# Substitutions at the interface of a nanobody and a DUF3293 protein

The surface covered by the binder is a patchwork of loops, strands and a little helix, carrying charged, polar and hydrophobic side chains. It belongs to a DUF3293 domain-containing protein from an unclassified Thioalkalivibrio, and the binder is a nanobody (VHH) of 122 residues.

Target sequence: MLLRIGQRDPRLEAAVQAQGVKQASLLTAWNPRSDPLPEPENRARQARLERELAQAGWRCWPTVHRDPAGRWADEPGCCVLGMGAAELDTWMVGFDQNAAVVIEPPGTPRLVWHPALRSAG

Starting nanobody: QVQLVESGGGVVQAGGSLRLSCAASGSTSRISIMAWYRQAPGNVRRLVAAIDVRSDLTNYEDSVRGRFTISRDNAENTVSLQMNSLKPEDTAIYYCNVITSDSLNPNTGRSWGQGTQVTVSS

Here is the predicted structure of the unmutated complex.
Amino acid sequence: MLLRIGQRDPRLEAAVQAQGVKQASLLTAWNPRSDPLPEPENRARQARLERELAQAGWRCWPTVHRDPAGRWADEPGCCVLGMGAAELDTWMVGFDQNAAVVIEPPGTPRLVWHPALRSAG
Amino acid sequence: QVQLVESGGGVVQAGGSLRLSCAASGSTSRISIMAWYRQAPGNVRRLVAAIDVRSDLTNYEDSVRGRFTISRDNAENTVSLQMNSLKPEDTAIYYCNVITSDSLNPNTGRSWGQGTQVTVSS
């Protein structure tokens, strides 16, 4: 499913609600800390993320993440069903991602920043 | 090593505006995040605004959302904070901060400026 970062997607919201969960997260292993990597390395990282999510008992849907402004290329990712901000922190840290997205239908998706990029207090 | 120089602090009346600027120099090719933090007396340093230099996605503390705008100029390695509708509670030392992508530990990959004082009088 192609998703435009920062925008509501009514089809995604309905699909998440149909699974009986209150929330989901959009997560990628692509380009850690926004540092571009060769495609084979990024594919290996994404496969590892998906495998580790499955091993931890998370159900995921494959997604493609698009910058609406067109400043960067589409990135593979996943929609992790049931995952909220607290669980998302562990995965962002583990895969060196500066930010990820939480979806709590209905409403605008919420950007969640890596814990190291929050208040120090 | 990234060296950071902040400017633009000062004393302003409530309702006024200031623009902070931070110039980064040195090993700047791997900067991932540019940010502003602030520290009021007796408090911990807290995030005000951050920008991801690749995606330009921004993050703001709730109390400044809609009043402050973070922006950057990649060609000059400069990050700015436009602060409008200033309130006395915005009084603090403002620090520029960068995180580089070549550090796997964000705490060891951070660089801080010296801080610039912002004082908002009623």
């Amino acid at each position: 499913m192609l998703l435009r970062i920062g925008q509501r997607d009514p089809r995604l919201e309905a699909a998440v609600q149909a699974q009986g969960v209150k929330q989901a997260s959009l997560l990628t292993a692509w380009n850690p800390r926004s540092d571009p990597l060769p495609e084979p390395e990024n594919r290996a990282r994404q496969a590892r993320l998906e495998r580790e999510l499955a091993q931890a008992g998370w159900r995921c849907w494959p997604t493609v993440h698009r910058d609406p402004a067109g400043r960067w290329a589409d990135e593979p990712g996943c929609c992790v069903l049931g995952m909220g901000a607290a669980e998302l922190d562990t995965w962002m840290v583990g895969f060196d991602q500066n930010a990820a997205v939480v979806i709590e239908p209905p409403g605008t998706p919420r950007l969640v920043w890596h814990p190291a990029l929050r208040s120090a207090g | 090593q990234v060296q950071l120089v902040e400017s633009g602090g000062g004393v302003v009346q409530a309702g006024g505006s200031l623009r902070l600027s931070c110039a980064a120099s040195g090993s700047t090719s791997r900067i991932s995040i540019m940010a502003w933090y602030r520290q009021a007396p007796g408090n911990v340093r807290r995030l005000v605004a951050a920008i991801d230099v690749r995606s330009d996605l921004t993050n703001y503390e709730d109390s400044v959302r809609g009043r402050f705008t973070i922006s950057r100029d990649n060609a000059e390695n400069t990050v700015s904070l436009q602060m409008n509708s200033l309130k006395p509670e915005d009084t603090a030392i403002y620090y520029c901060n960068v995180i580089t992508s070549d550090s796997l530990n964000p705490n060891t990959g951070r660089s801080w400026g010296q801080g610039t004082q912002v004082t908002v009088s009623s």

Every binding verdict here, like every structure, comes from prediction rather than measurement. Residues are numbered sequentially along each chain, without an antibody numbering scheme. Each variant is made from, and compared with, the best design so far, called the incumbent.

## D52N

In CDR2 of the binder, D52 forms hydrogen bonds with target S34 and N98. The predicted verdict on D52N is detrimental, and the starting design remains the incumbent. The variant cannot be placed reliably on the target, so its contacts are unknown. Asparagine preserves the size of aspartate but removes the charge and turns an acceptor into a donor, which suggests that this polar site prefers the carboxylate.

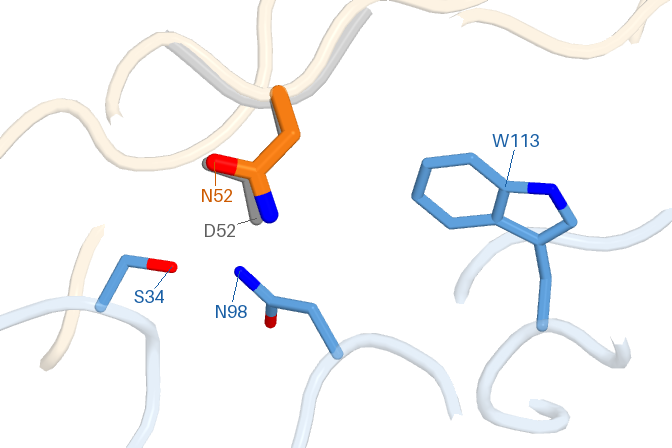
D52N laid onto the earlier design's pose beside target S34, N98 and W113, with the old side chain gray, the new one orange and target residues blue. These views use one predicted model apiece and draw its polar contacts as dashes; only those that persist from model to model count as bonds in the text.

## T58F/N59E

Two CDR2 neighbors change together: T58, which only grazes target L111 and W113, and N59, which rests against W113. When introduced into this binder, T58F/N59E greatly improves predicted binding, and the variant becomes the incumbent.

F58 stays as peripheral as the threonine, while E59 lies against both target L111 and W113. Elsewhere, binder P106 loses contact with target R33. The longer glutamate may cover more of the hydrophobic strand surface, and phenylalanine may support the binder's local structure, but neither substitution is tested alone, so the gain belongs to the pair.

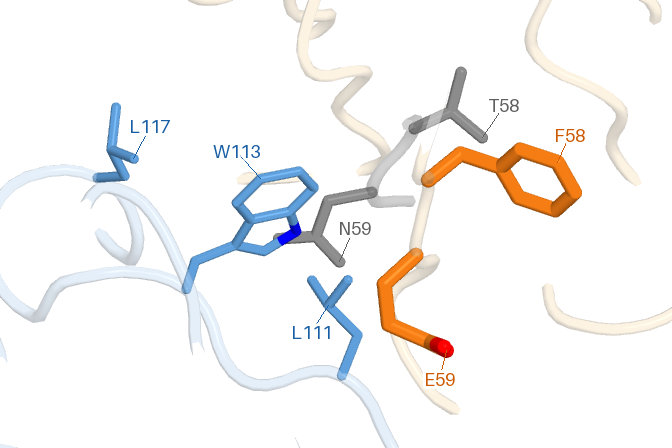
T58F/N59E with target L111, W113 and L117.

## L104P

L104, in the binder's CDR3, leans on target R33. Predicted binding after L104P is essentially unchanged, and leucine is retained. Proline hardly reaches R33, so the leucine contact probably contributes little, unless a stiffer backbone compensates for its loss.

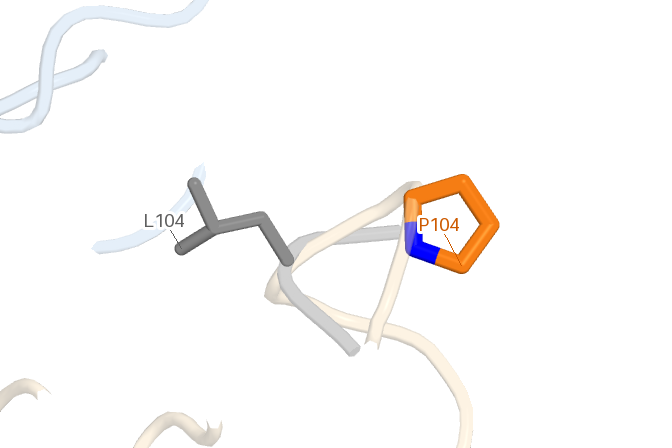
L104P, with the old binder laid onto the new pose and no target residue near enough to draw.

## R54H

In the incumbent, CDR2 residue R54 sits against target S34. The computed effect of R54H is inconsequential, and it is not carried forward. Histidine maintains the S34 contact, and binder framework residue L47 gains one with target L117. In this pose, position 54 seems to supply simple packing that either side chain can provide.

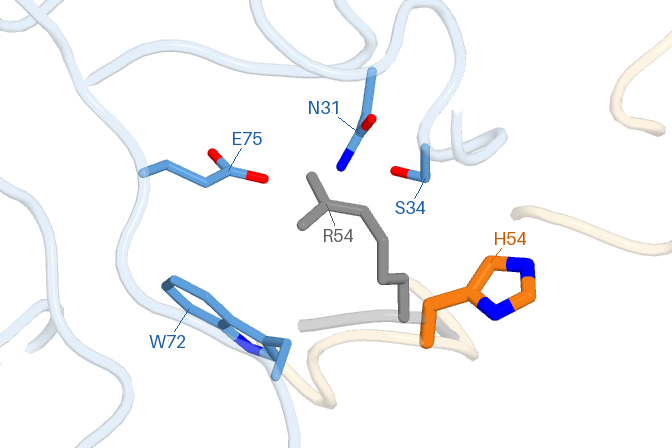
R54H with target N31, S34, W72 and E75.

## S103P

S103 of CDR3 makes only glancing contact with target R33. Introducing S103P is predicted to impair binding, so serine stays. Proline has no consistent contact with the target, but so small a loss hardly explains the result. Its ring restricts the backbone and removes an amide hydrogen, which may disfavor the shape that CDR3 needs.

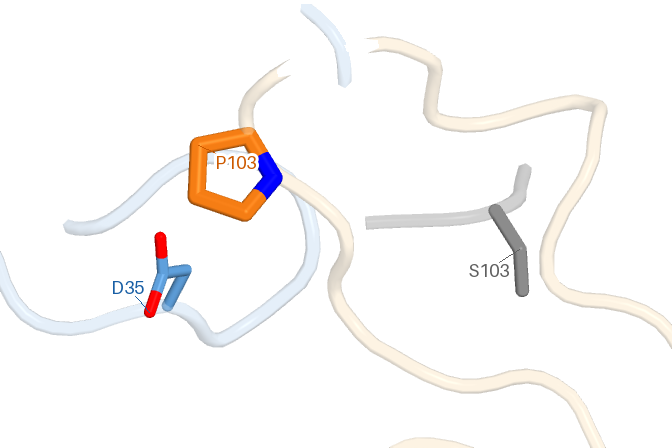
S103P near target D35, with the old binder laid onto the new pose.

## S32W

S32 of CDR1 forms hydrogen bonds with target N98 and the backbone of target R33. Modelled binding after S32W is reduced, and the incumbent stands.

Tryptophan lies against target D35 and makes neither bond. The binder also loses the salt bridge from its R30 to D35 and the hydrogen bond from its R110 to the backbone of target A116. A bulky ring in a site suited to a small hydroxyl group probably displaces both nearby and distant contacts.

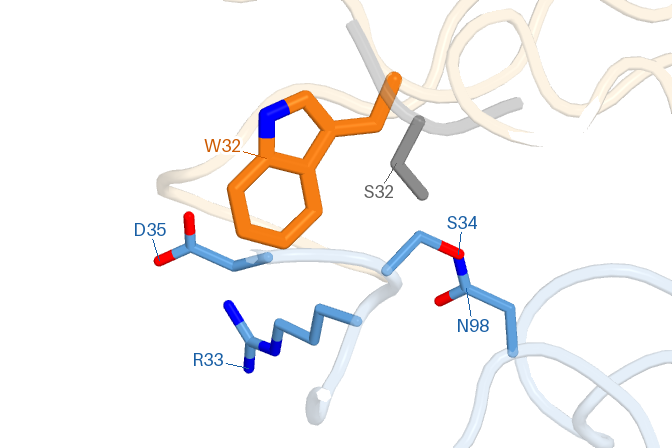
S32W with target R33, S34, D35 and N98.

## I33H

The next CDR1 residue, I33, nestles among target N98, W113 and L117. The prediction for I33H is strongly detrimental, and isoleucine is kept. No dependable pose emerges for the variant. The likely difficulty, inferred from the incumbent, is that a flat, polar imidazole poorly replaces a branched hydrocarbon against the target's tryptophan and leucine.

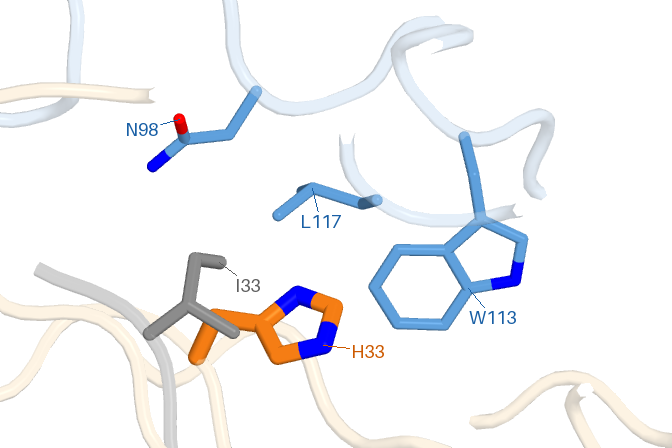
I33H with target N98, W113 and L117.

## L57R

L57 of CDR2 makes hydrophobic contact with target I5 and L111. In this binder, L57R has no appreciable effect on predicted binding and is not adopted. Arginine touches the same residues. Its aliphatic stem can plausibly stand in for leucine while the charged tip remains in solvent.

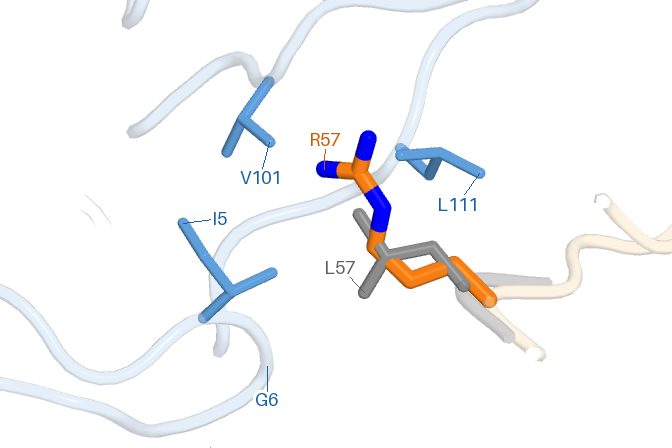
L57R with target I5, G6, V101 and L111.

## S55W

S55 of CDR2 touches target W72 and also forms a hydrogen bond to it through the binder's backbone. Binding after S55W is expected to be weaker, leaving the incumbent in place. The new tryptophan still meets W72, but the backbone hydrogen bond now comes from binder R54. This shift suggests that the loop adjusts to accommodate the large ring, at a cost that aromatic contact does not repay.

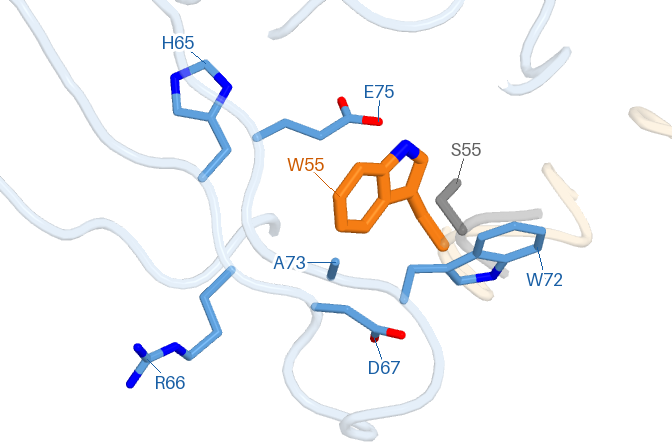
S55W with target H65, R66, D67, W72, A73 and E75.

## F58W

Binder F58 lies at the margin of the interface, just brushing target L111 and W113. F58W is computed to be inconsequential, and phenylalanine remains. Tryptophan is equally marginal, although binder S32 loses its hydrogen bond to target N98 and binder I33 its contact with target L117. Position 58 apparently has room for either aromatic ring, and the contacts do not explain why those losses are tolerated.

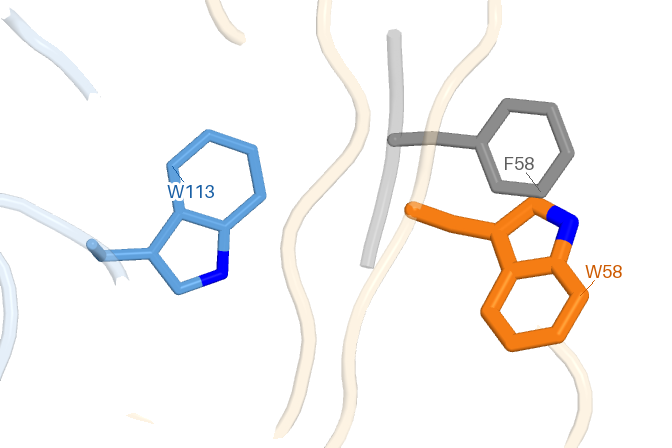
F58W with target W113.

## I51T

I51 of CDR2 has only faint contact with target W113. Placing threonine here impairs predicted binding, and the substitution is discarded. T51 grazes W113 in the same way, so the contacts offer no explanation. This position commonly faces the nanobody's core, where a smaller, more polar residue could weaken the support beneath CDR2.

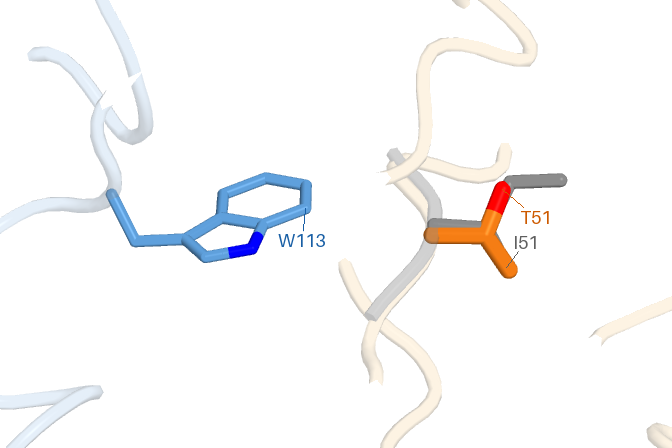
I51T with target W113.

## S55P

Binder S55 still holds its packing contact and backbone hydrogen bond with target W72. Predicted binding after S55P is improved, making this variant the incumbent.

Proline rests against target R71, while binder R54 takes up the packing against W72. Binder D56 loses its contact and salt bridge with R71 and comes near the like-charged target D67. Since several of these changes look unfavorable, the contacts alone do not account for the gain. Proline may stabilize a useful turn without the bulk of tryptophan.

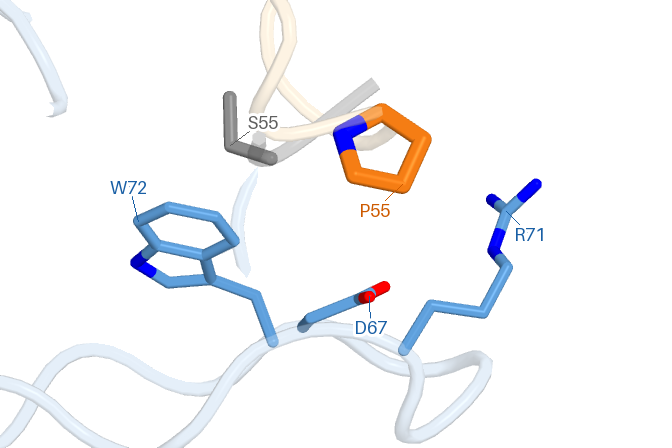
S55P with target D67, R71 and W72.

## P55E

The newly installed binder P55 lies against target R71. The predicted verdict on P55E is beneficial, and glutamate replaces proline in the incumbent.

E55 forms a salt bridge with R71. Around it, binder V53 gains contact with target W72, and binder D56 forms a hydrogen bond to target H65 and meets target P68. Charge complementarity and a more closely seated loop probably explain the improvement. Proline's rigidity is evidently dispensable, and the two favored replacements for serine share an engagement with R71 that tryptophan lacks.

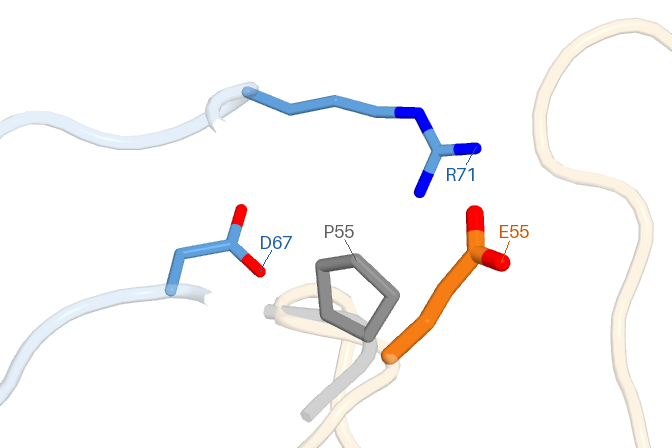
P55E with target D67 and R71.

## R54K

By this stage, binder R54 forms a hydrogen bond to target H65, lies against W72 and makes a salt bridge with E75. Introducing R54K severely impairs predicted binding, so arginine is retained.

Lysine preserves the packing and the salt bridge but lacks the hydrogen bond. Binder L57 also loses contact with target H65, and target R110 parts from both its salt-bridge partner, binder D62, and the like-charged binder R65. Positive charge alone thus appears insufficient, perhaps because the broad guanidinium group can reach several partners at once. Histidine was tolerated in an earlier incumbent that lacked this network, a reminder that tolerance depends on the surrounding design.

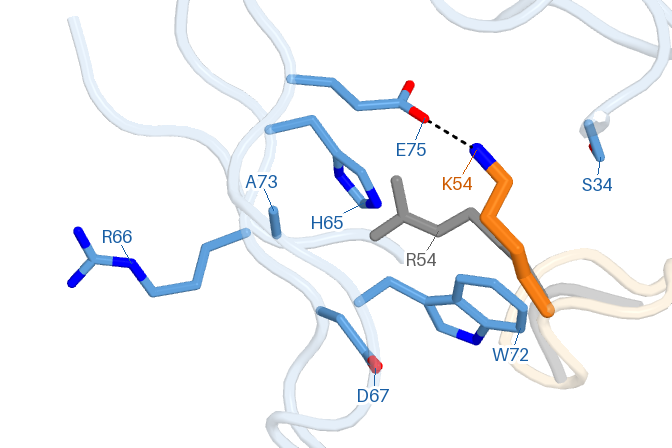
R54K with target S34, H65, R66, D67, W72, A73 and E75.

## D56Q

Binder D56 forms a hydrogen bond with target H65 and touches P68, while sitting near the negative charge of target D67. Predicted binding after D56Q is sharply reduced, and aspartate stays. The variant yields no trustworthy pose from which to read contacts. Glutamine would remove the apparent repulsion, but its longer, neutral side chain may fit poorly against H65 or unsettle the CDR2 turn.

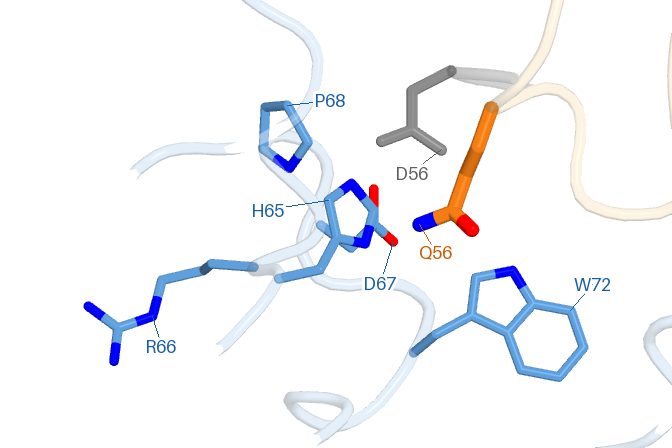
D56Q with target H65, R66, D67, P68 and W72.

## The final design: S55E/T58F/N59E

The best design combines T58F/N59E with S55E, reached by way of proline. Its predicted binding is far better than that of the starting nanobody, and its interface is modelled with confidence.

Final nanobody: QVQLVESGGGVVQAGGSLRLSCAASGSTSRISIMAWYRQAPGNVRRLVAAIDVREDLFEYEDSVRGRFTISRDNAENTVSLQMNSLKPEDTAIYYCNVITSDSLNPNTGRSWGQGTQVTVSS

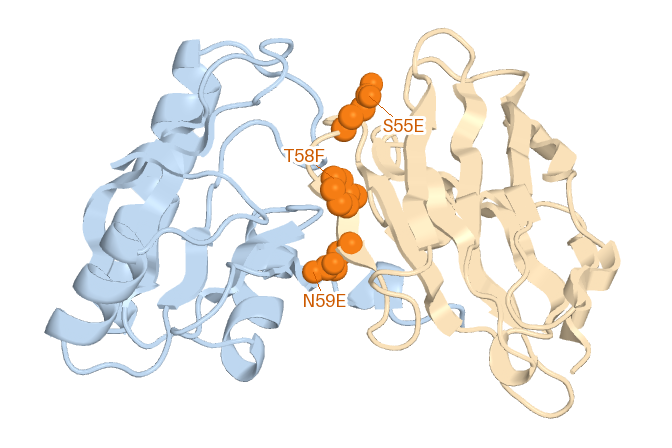
The whole final complex, with the target pale blue, the binder pale orange and the side chains of S55E/T58F/N59E as orange spheres.

## What this target favors in a binder

The predictions favor a CDR2 with precisely matched polar groups. Binder D52 pairs with target S34 and N98, binder R54 spans target H65, W72 and E75, binder E55 complements target R71, and binder D56 fits against target H65 and P68. In CDR1, the preference is for a small hydrogen-bonding residue at 32 and a hydrophobic one at 33, facing target W113 and L117. Beside target L111 and W113, binder F58 and E59 are favored as a pair. Framework contacts with target R110, W113, L117 and A120 complete the modelled interface, although no substitution tests them.

Binder positions 57, 58 and 104 tolerate the alternatives tried there: arginine, tryptophan and proline, respectively. The predictions argue against tryptophan at 32 or 55, polar replacements for isoleucine at 33 or 51, and proline at 103. They also disfavor the seemingly conservative D52N, R54K and D56Q, at sites where this target appears to select for charge, length and hydrogen-bonding geometry together.